Biochemist: The target is an HD/PDEase domain-containing protein from Chitinophagaceae, possibly just one domain of it, and the design is a 63-residue minibinder.

Target sequence: MYSHQFLQLKSNVIRLLGNLDSRLTYHNVTHTLDVTEMAEKIARAENITNEKTLFLLKVAALYHDTGFLKVYKGHEEKSCTIFLEETRSYSFSQEDNDLILGLIMATRIPQNPKTHLQQIICDADLDYLGREDFSVIADNLFQESLNYGFVSSKEEWDDIQLNFIKNHHYHTLTSKQWREPVMQKHYSMLATH

Starting design: MTDEEFEARLQDLRRRFEKFFGYPPSPDPEDFFANSDDDSSDAWLLQMFLVLFKRLLRKYLRR

A model of the two together, with the target as the first chain:
Amino acid sequence: MYSHQFLQLKSNVIRLLGNLDSRLTYHNVTHTLDVTEMAEKIARAENITNEKTLFLLKVAALYHDTGFLKVYKGHEEKSCTIFLEETRSYSFSQEDNDLILGLIMATRIPQNPKTHLQQIICDADLDYLGREDFSVIADNLFQESLNYGFVSSKEEWDDIQLNFIKNHHYHTLTSKQWREPVMQKHYSMLATH
Amino acid sequence: MTDEEFEARLQDLRRRFEKFFGYPPSPDPEDFFANSDDDSSDAWLLQMFLVLFKRLLRKYLRR
Repeated sequence: MYSHQFLQLKSNVIRLLGNLDSRLTYHNVTHTLDVTEMAEKIARAENITNEKTLFLLKVAALYHDTGFLKVYKGHEEKSCTIFLEETRSYSFSQEDNDLILGLIMATRIPQNPKTHLQQIICDADLDYLGREDFSVIADNLFQESLNYGFVSSKEEWDDIQLNFIKNHHYHTLTSKQWREPVMQKHYSMLATH
Repeated sequence: MTDEEFEARLQDLRRRFEKFFGYPPSPDPEDFFANSDDDSSDAWLLQMFLVLFKRLLRKYLRR
């Protein structure tokens, strides 16, 4: 039952995200699907086995960046609105909605997750910092930052990125074990420039 | 960095900030941090601009 509902929601979100502004070279469908996949992997490694809980987590990950269809600033709140509008016909209880909205809002930077599930989605959202594909994904975010005028040069981007990685700590034991050593390697390599 | 170069870059950063937030940054980068709203969904953007202001100031004051 949950797997059918999830595939339907996933298909709907992929269609919605087809309308994203082309300047969004990082906050796109590829990122959303990556976070959704990693949220499930981290949750299972964190011993979350309840299938409804995993379903609700994946739905939150699926919708968490849909606000970029409308806004850059405040996209998390807009994502909550889009989730509620797009899922009116689904049988989510008030409790389900509250959990999903809390998970979406937890992806706001700087991260301050207050529950275990919120820690999991936060770690999924920044999983790339500790992965082998870091440089490719980081370049996508640099290009997006240039496209929107947040930065005007690689020098400015390098300063921002170094500061962000220096101050970031994964929340779950799983992500600390899987990703922090490689993330620190990336920081050290960037800091020598 | 010359005083003229610093002022031009500072004005550019202030214009970019005002464009995204709708209000000017604090005149003092250190006071800029004191005015941040930790509950705001744009706290990341505030931290980005703070990093850029501090770096510009450090480059200007380095002798």

How does it sit?

Structural biologist: Every structure and effect here is a computed prediction, with no binding measurements behind it. The binder's helix 3 lays W44, L45, M48, V51 and L52 across a largely hydrophobic target surface that includes I109, F150, I160 and F164. Binder D42 forms a salt bridge with target K73, while R55 and K59 reach the acidic patch at target E155 and D159. From helix 1, R16 pairs with target E156, and F20 rests on the target's Y148 to F150.

Biochemist: The first mutant is S40->P/F53->V. In helix 3, S40 grazes target R108, and F53 has no lasting target contact.

Structural biologist: It scores above the start and becomes the reference, the design that new mutants build on and are compared with. P40 also just grazes R108, V53 stays clear, and binder D39 loses its backbone hydrogen bond to R108. The contacts don't explain the gain, though proline may steady the beginning of the helix.

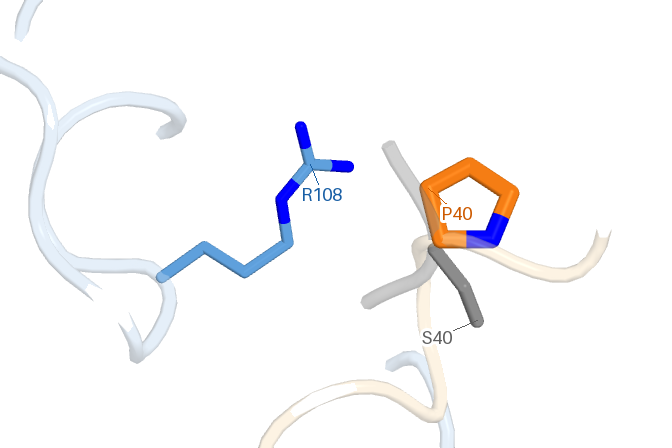
S40->P beside target R108, with the old side chain gray, the new one orange and target residues blue. The close-ups each come from a single predicted structure, whose polar contacts are dashed; the text counts only contacts that most of the models share.

Biochemist: What about F21->L/Q47->M? F21 in helix 1 brushes target K73, and Q47 in helix 3 has no steady partner.

Structural biologist: The modelled interface improves greatly, making this the reference. L21's backbone hydrogen-bonds to K73, and M47 lightly touches target P110. Binder F17, W44 and R55 gain packing on target F150, I160 and E156 respectively, while W44's backbone bond to target I109 and K59's salt bridge disappear. The helices may settle more snugly, but neither edit can be credited alone.

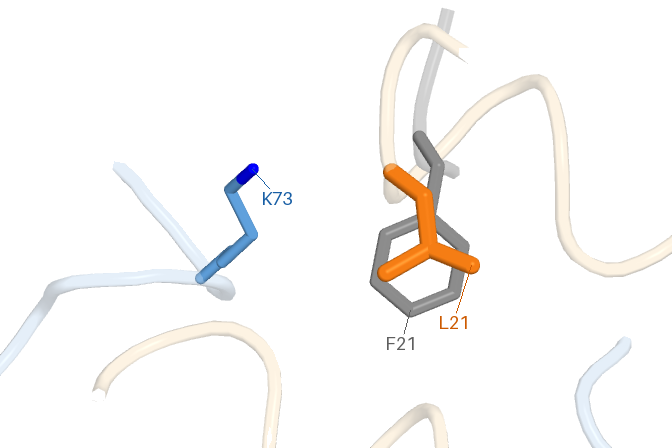
F21->L beside target K73.

Biochemist: And L21->F/P40->D? L21 makes that backbone bond, and in the reference P40 packs against target R108.

Structural biologist: Predicted affinity falls sharply. D40 gains a salt bridge to target K73 and a backbone bond to R108, but F21 only skims K73. Binder F17 leaves target F150, and R58 loses a salt bridge it had with target D159. Restoring the phenylalanine may undo the closer fit.

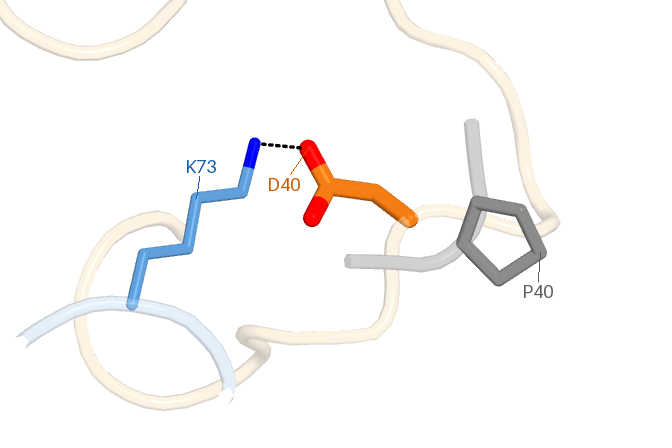
P40->D near target K73, with the old binder laid onto the new pose.

Biochemist: Take P40->A/A43->I. P40 lies on target R108, and A43, a turn along, just reaches target I109 and P110.

Structural biologist: This scores below the reference. A40 still packs on R108, and I43 packs on P110, so lost contact isn't the explanation. Losing proline's rigidity or adding a branched side chain could be the cost.

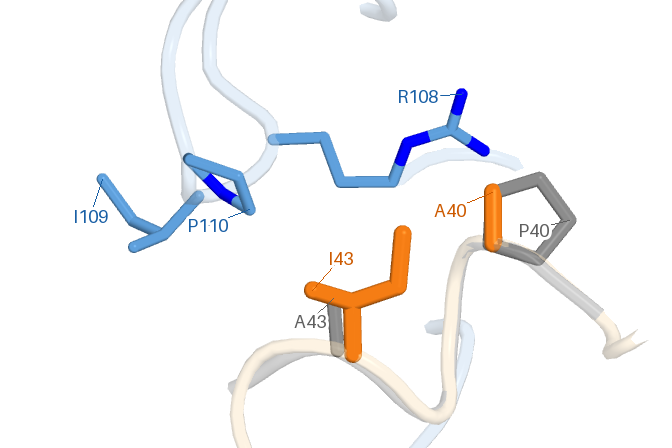
P40->A/A43->I with target R108, I109 and P110.

Biochemist: How does P40->E/V51->L fare? Besides P40 on target R108, it changes V51, which sits against target D159, I160 and N163.

Structural biologist: It is expected to be a much weaker binder. E40 forms a salt bridge with R108, but L51 keeps only N163, and binder W44 loses target F164. The longer leucine probably fits less well where valine nestles.

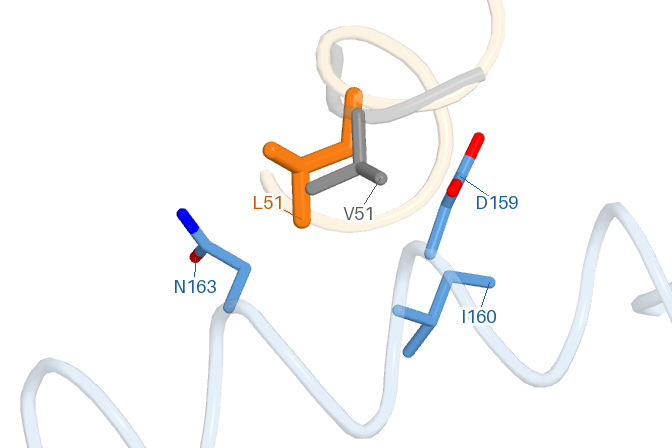
V51->L with target D159, I160 and N163.

Biochemist: What happens with D42->E/R58->M? These helix 3 residues form salt bridges with target K73 and D159, respectively.

Structural biologist: The modelled interface deteriorates. E42 keeps its bridge and adds packing on K73, whereas M58 has no steady contact. Removing a positive charge beside the acidic patch is a plausible cause, though E42 may contribute.

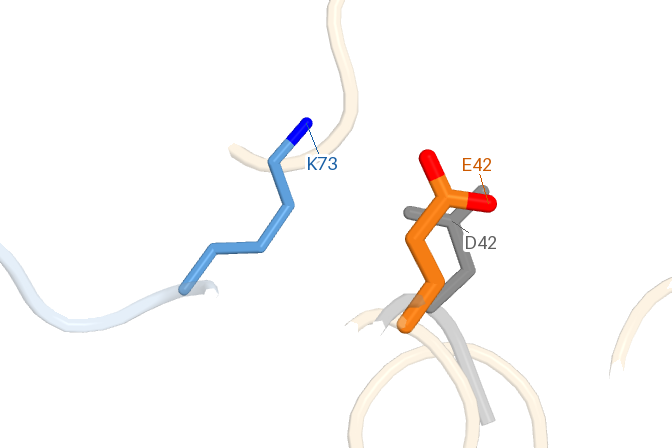
D42->E beside target K73.

Biochemist: Consider P40->S/L46->M. P40 rests on target R108, while L46 in helix 3 makes no regular contact.

Structural biologist: The pair is predicted to be damaging. S40 only brushes target R108 and I109, M46 stays out of the interface, and binder W44 loses target I160. That would fit proline helping to position the helix, although the second edit clouds the inference.

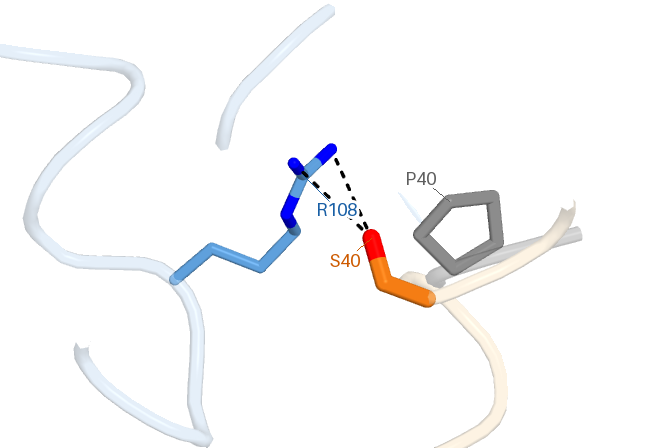
P40->S beside target R108.

Biochemist: And K19->A/D42->E? K19 in helix 1 has no steady target partner, and D42 pairs with target K73.

Structural biologist: It scores far below the reference. The pose shifts, although E42 bridges to and packs on K73, and A19 remains without a partner. Those local contacts don't account for so large a loss.

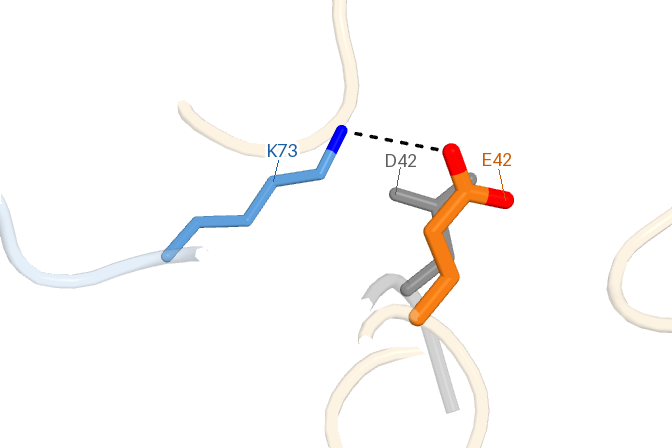
D42->E with target K73.

Biochemist: What of P40->A/L52->K? P40 contacts target R108, and L52 in helix 3 packs against target E156 and I160.

Structural biologist: Predicted affinity drops steeply, and the binder can't be placed reliably, so there are no new contacts to read. A40 allowed a pose earlier, which casts suspicion on K52. Despite the acid nearby, this spot probably needs a hydrophobic side chain to cover I160.

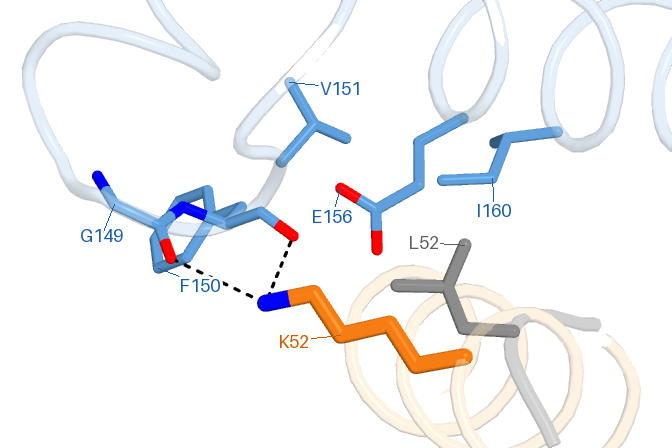
L52->K with target G149, F150, V151, E156 and I160.

Biochemist: Then L45->N/R58->K? In the reference, L45 in helix 3 packs on target K73 and F150, and R58 pairs with target D159.

Structural biologist: The modelled interface deteriorates badly. N45 hardly reaches F150, and K58 holds no steady contact despite keeping the charge. A small polar amide is probably a poor cover for an aromatic ring, and lysine may lack arginine's reach and geometry.

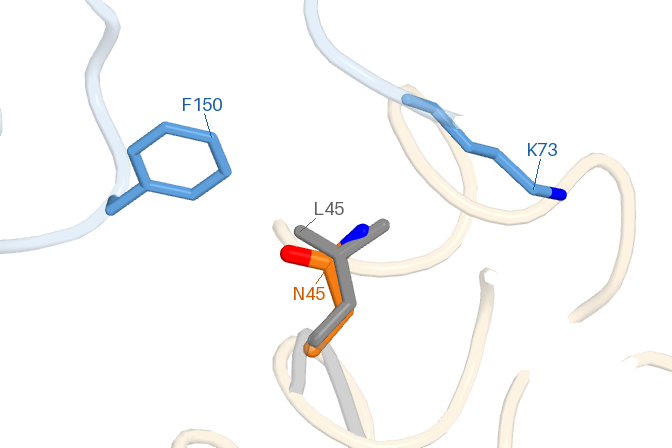
L45->N with target K73 and F150.

Biochemist: How about F20->Y/D42->E? F20 in helix 1 lies against target F150, and D42 bridges to target K73.

Structural biologist: This is expected to be a weaker binder. Y20 packs on target Y148 as well as F150, and E42 keeps its bridge. Binder R16 and L45 gain contacts with target S152 and Y72, but W44 loses target I160, and binder K19 nears the like-charged target R23. Those costs may outweigh the gains. E42 has now accompanied three losses, though never alone.

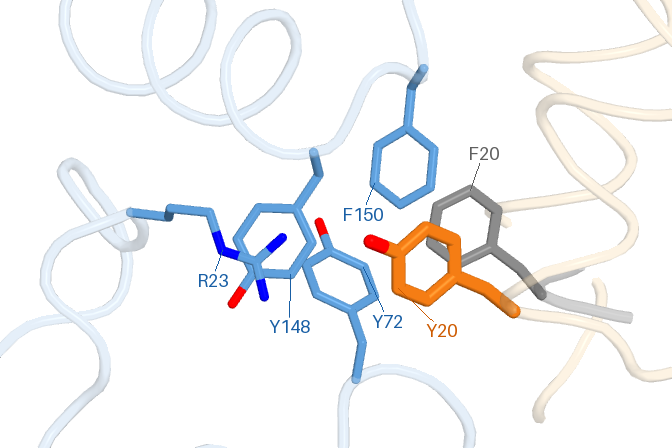
F20->Y with target R23, Y72, Y148 and F150.

Biochemist: What does F20->M/L21->R do? F20 packs on target F150, and L21's backbone bonds to target K73.

Structural biologist: It is predicted to be severely damaging, and no dependable pose emerges. Losing the ring against F150 could matter, as could putting a positive charge near K73, but the two can't be separated.

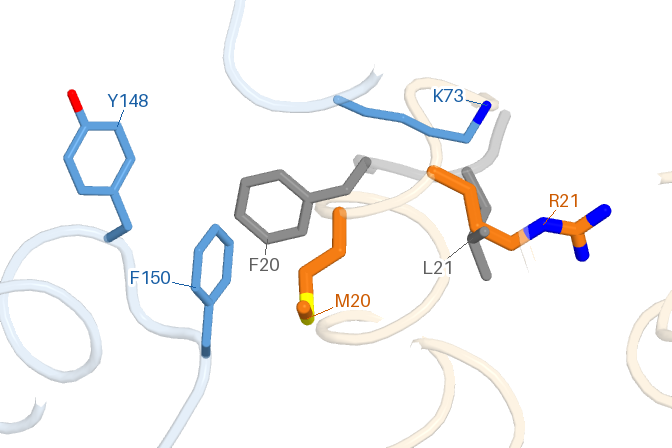
F20->M/L21->R with target K73, Y148 and F150.

Biochemist: Suppose the neighbours swap, V51->L/L52->V. V51 touches target D159, I160 and N163, and L52 touches target E156 and I160.

Structural biologist: The mutant scores far below the reference. L51 loses D159, and V52 loses I160. Binder R16 gives up its E156 salt bridge and moves its hydrogen bond from the backbone of target F150 to G149. The composition is identical, so shape seems to matter: compact at 51, longer at 52.

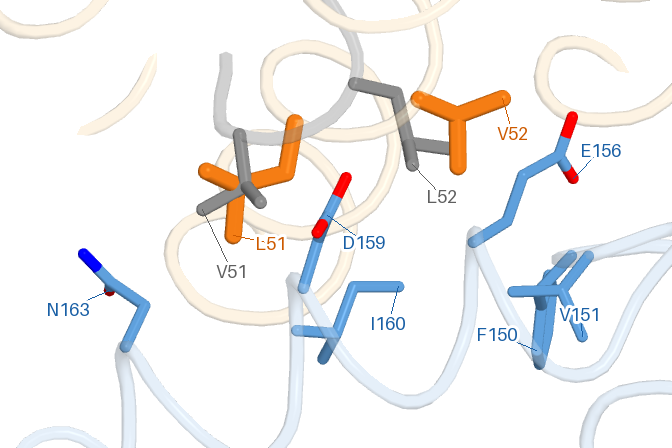
V51->L/L52->V with target F150, V151, E156, D159, I160 and N163.

Biochemist: And F17->M/R58->M? F17 in helix 1 packs against target F150, and R58 pairs with target D159.

Structural biologist: Predicted affinity falls a long way. Neither methionine holds a steady contact, and binder L21 loses its bond to target K73. The loss exceeds that of the earlier mutant carrying M58, suggesting that F17's ring matters, although that mutant also carried E42.

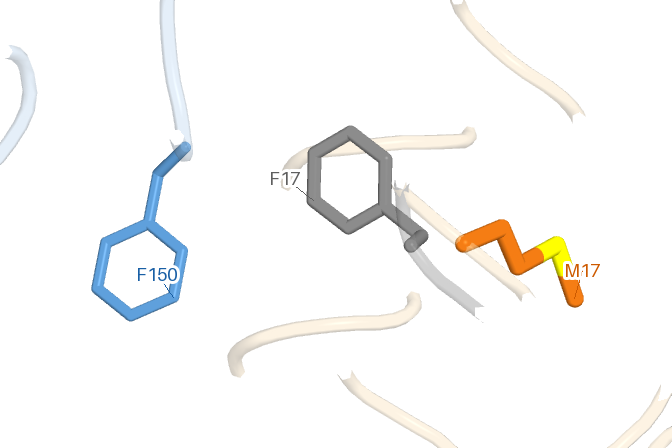
F17->M beside target F150.

Biochemist: Take L52->N/R55->Y. L52 covers target E156 and I160, while R55, a turn along, lies on target E155 and E156 and bridges to D159.

Structural biologist: This is expected to be a far weaker binder, and its placement is uncertain. The edits remove both a hydrophobic contact and a positive charge facing the acidic patch, and either could be responsible.

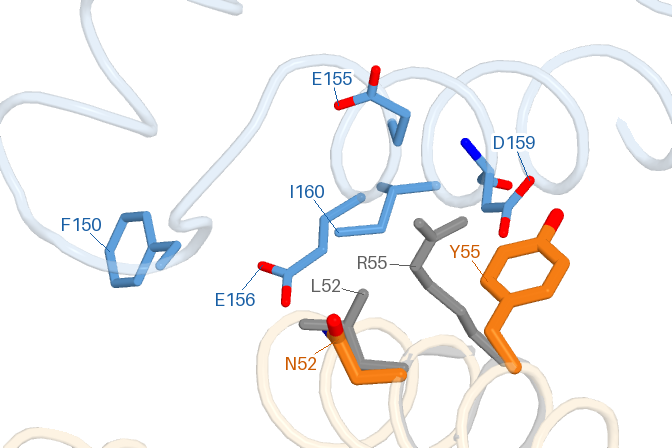
L52->N/R55->Y laid onto the earlier design's pose, with target F150, E155, E156, D159 and I160.

Biochemist: What about F33->A/L45->F? F33 in helix 2 has no steady target contact, and L45 packs on target K73 and F150.

Structural biologist: The pair is predicted to be advantageous and becomes the reference. F45 keeps both partners and adds target Y72, while A33 stays clear. Binder L21's bond to K73 disappears, so it seems dispensable. A larger ring plausibly fills the space between Y72 and F150, consistent with the loss when asparagine was there, but A33 may also contribute.

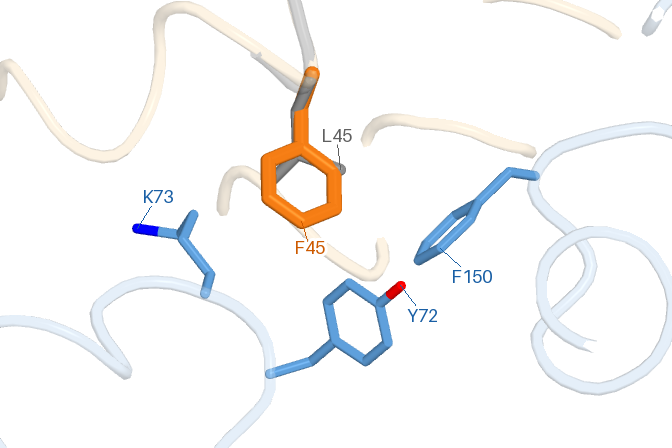
L45->F with target Y72, K73 and F150.

Biochemist: Which design is best overall?

Structural biologist: That last one, carrying F21->L/F33->A/S40->P/L45->F/Q47->M/F53->V. It scores far above the start, and its interface is predicted with confidence.

Final design: MTDEEFEARLQDLRRRFEKFLGYPPSPDPEDFAANSDDDPSDAWFLMMFLVLVKRLLRKYLRR

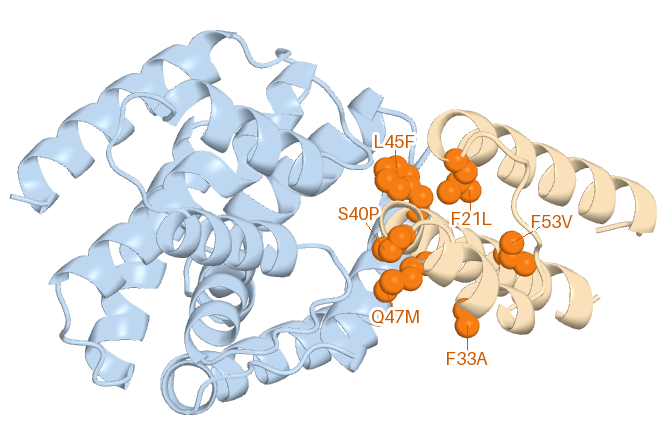
The whole final complex, with the target pale blue, the binder pale orange and side chains that differ from the start as orange spheres.

Biochemist: So what does this target want from a binder?

Structural biologist: Since the edits come in pairs, preferences at single positions are inferences. The predictions favor a hydrophobic centre, with binder F17, F20, F45 and M48 around target F150, and W44 on target I109, I160 and F164. Beside target I160, they favor compact valine at 51 and longer leucine at 52. At the rim, binder R16, R55 and R58 complement target E155, E156 and D159, while binder D39 and D42 pair with target K73. Proline at 40 and leucine at 21 look worth keeping.

They disfavor polar side chains at binder 45 and 52, methionine in place of the rings at 17 and 20, replacing arginine at 55 or 58, and probably glutamate at 42. Adding a salt bridge at 40 doesn't make up for a paired edit that accompanies poorer hydrophobic packing.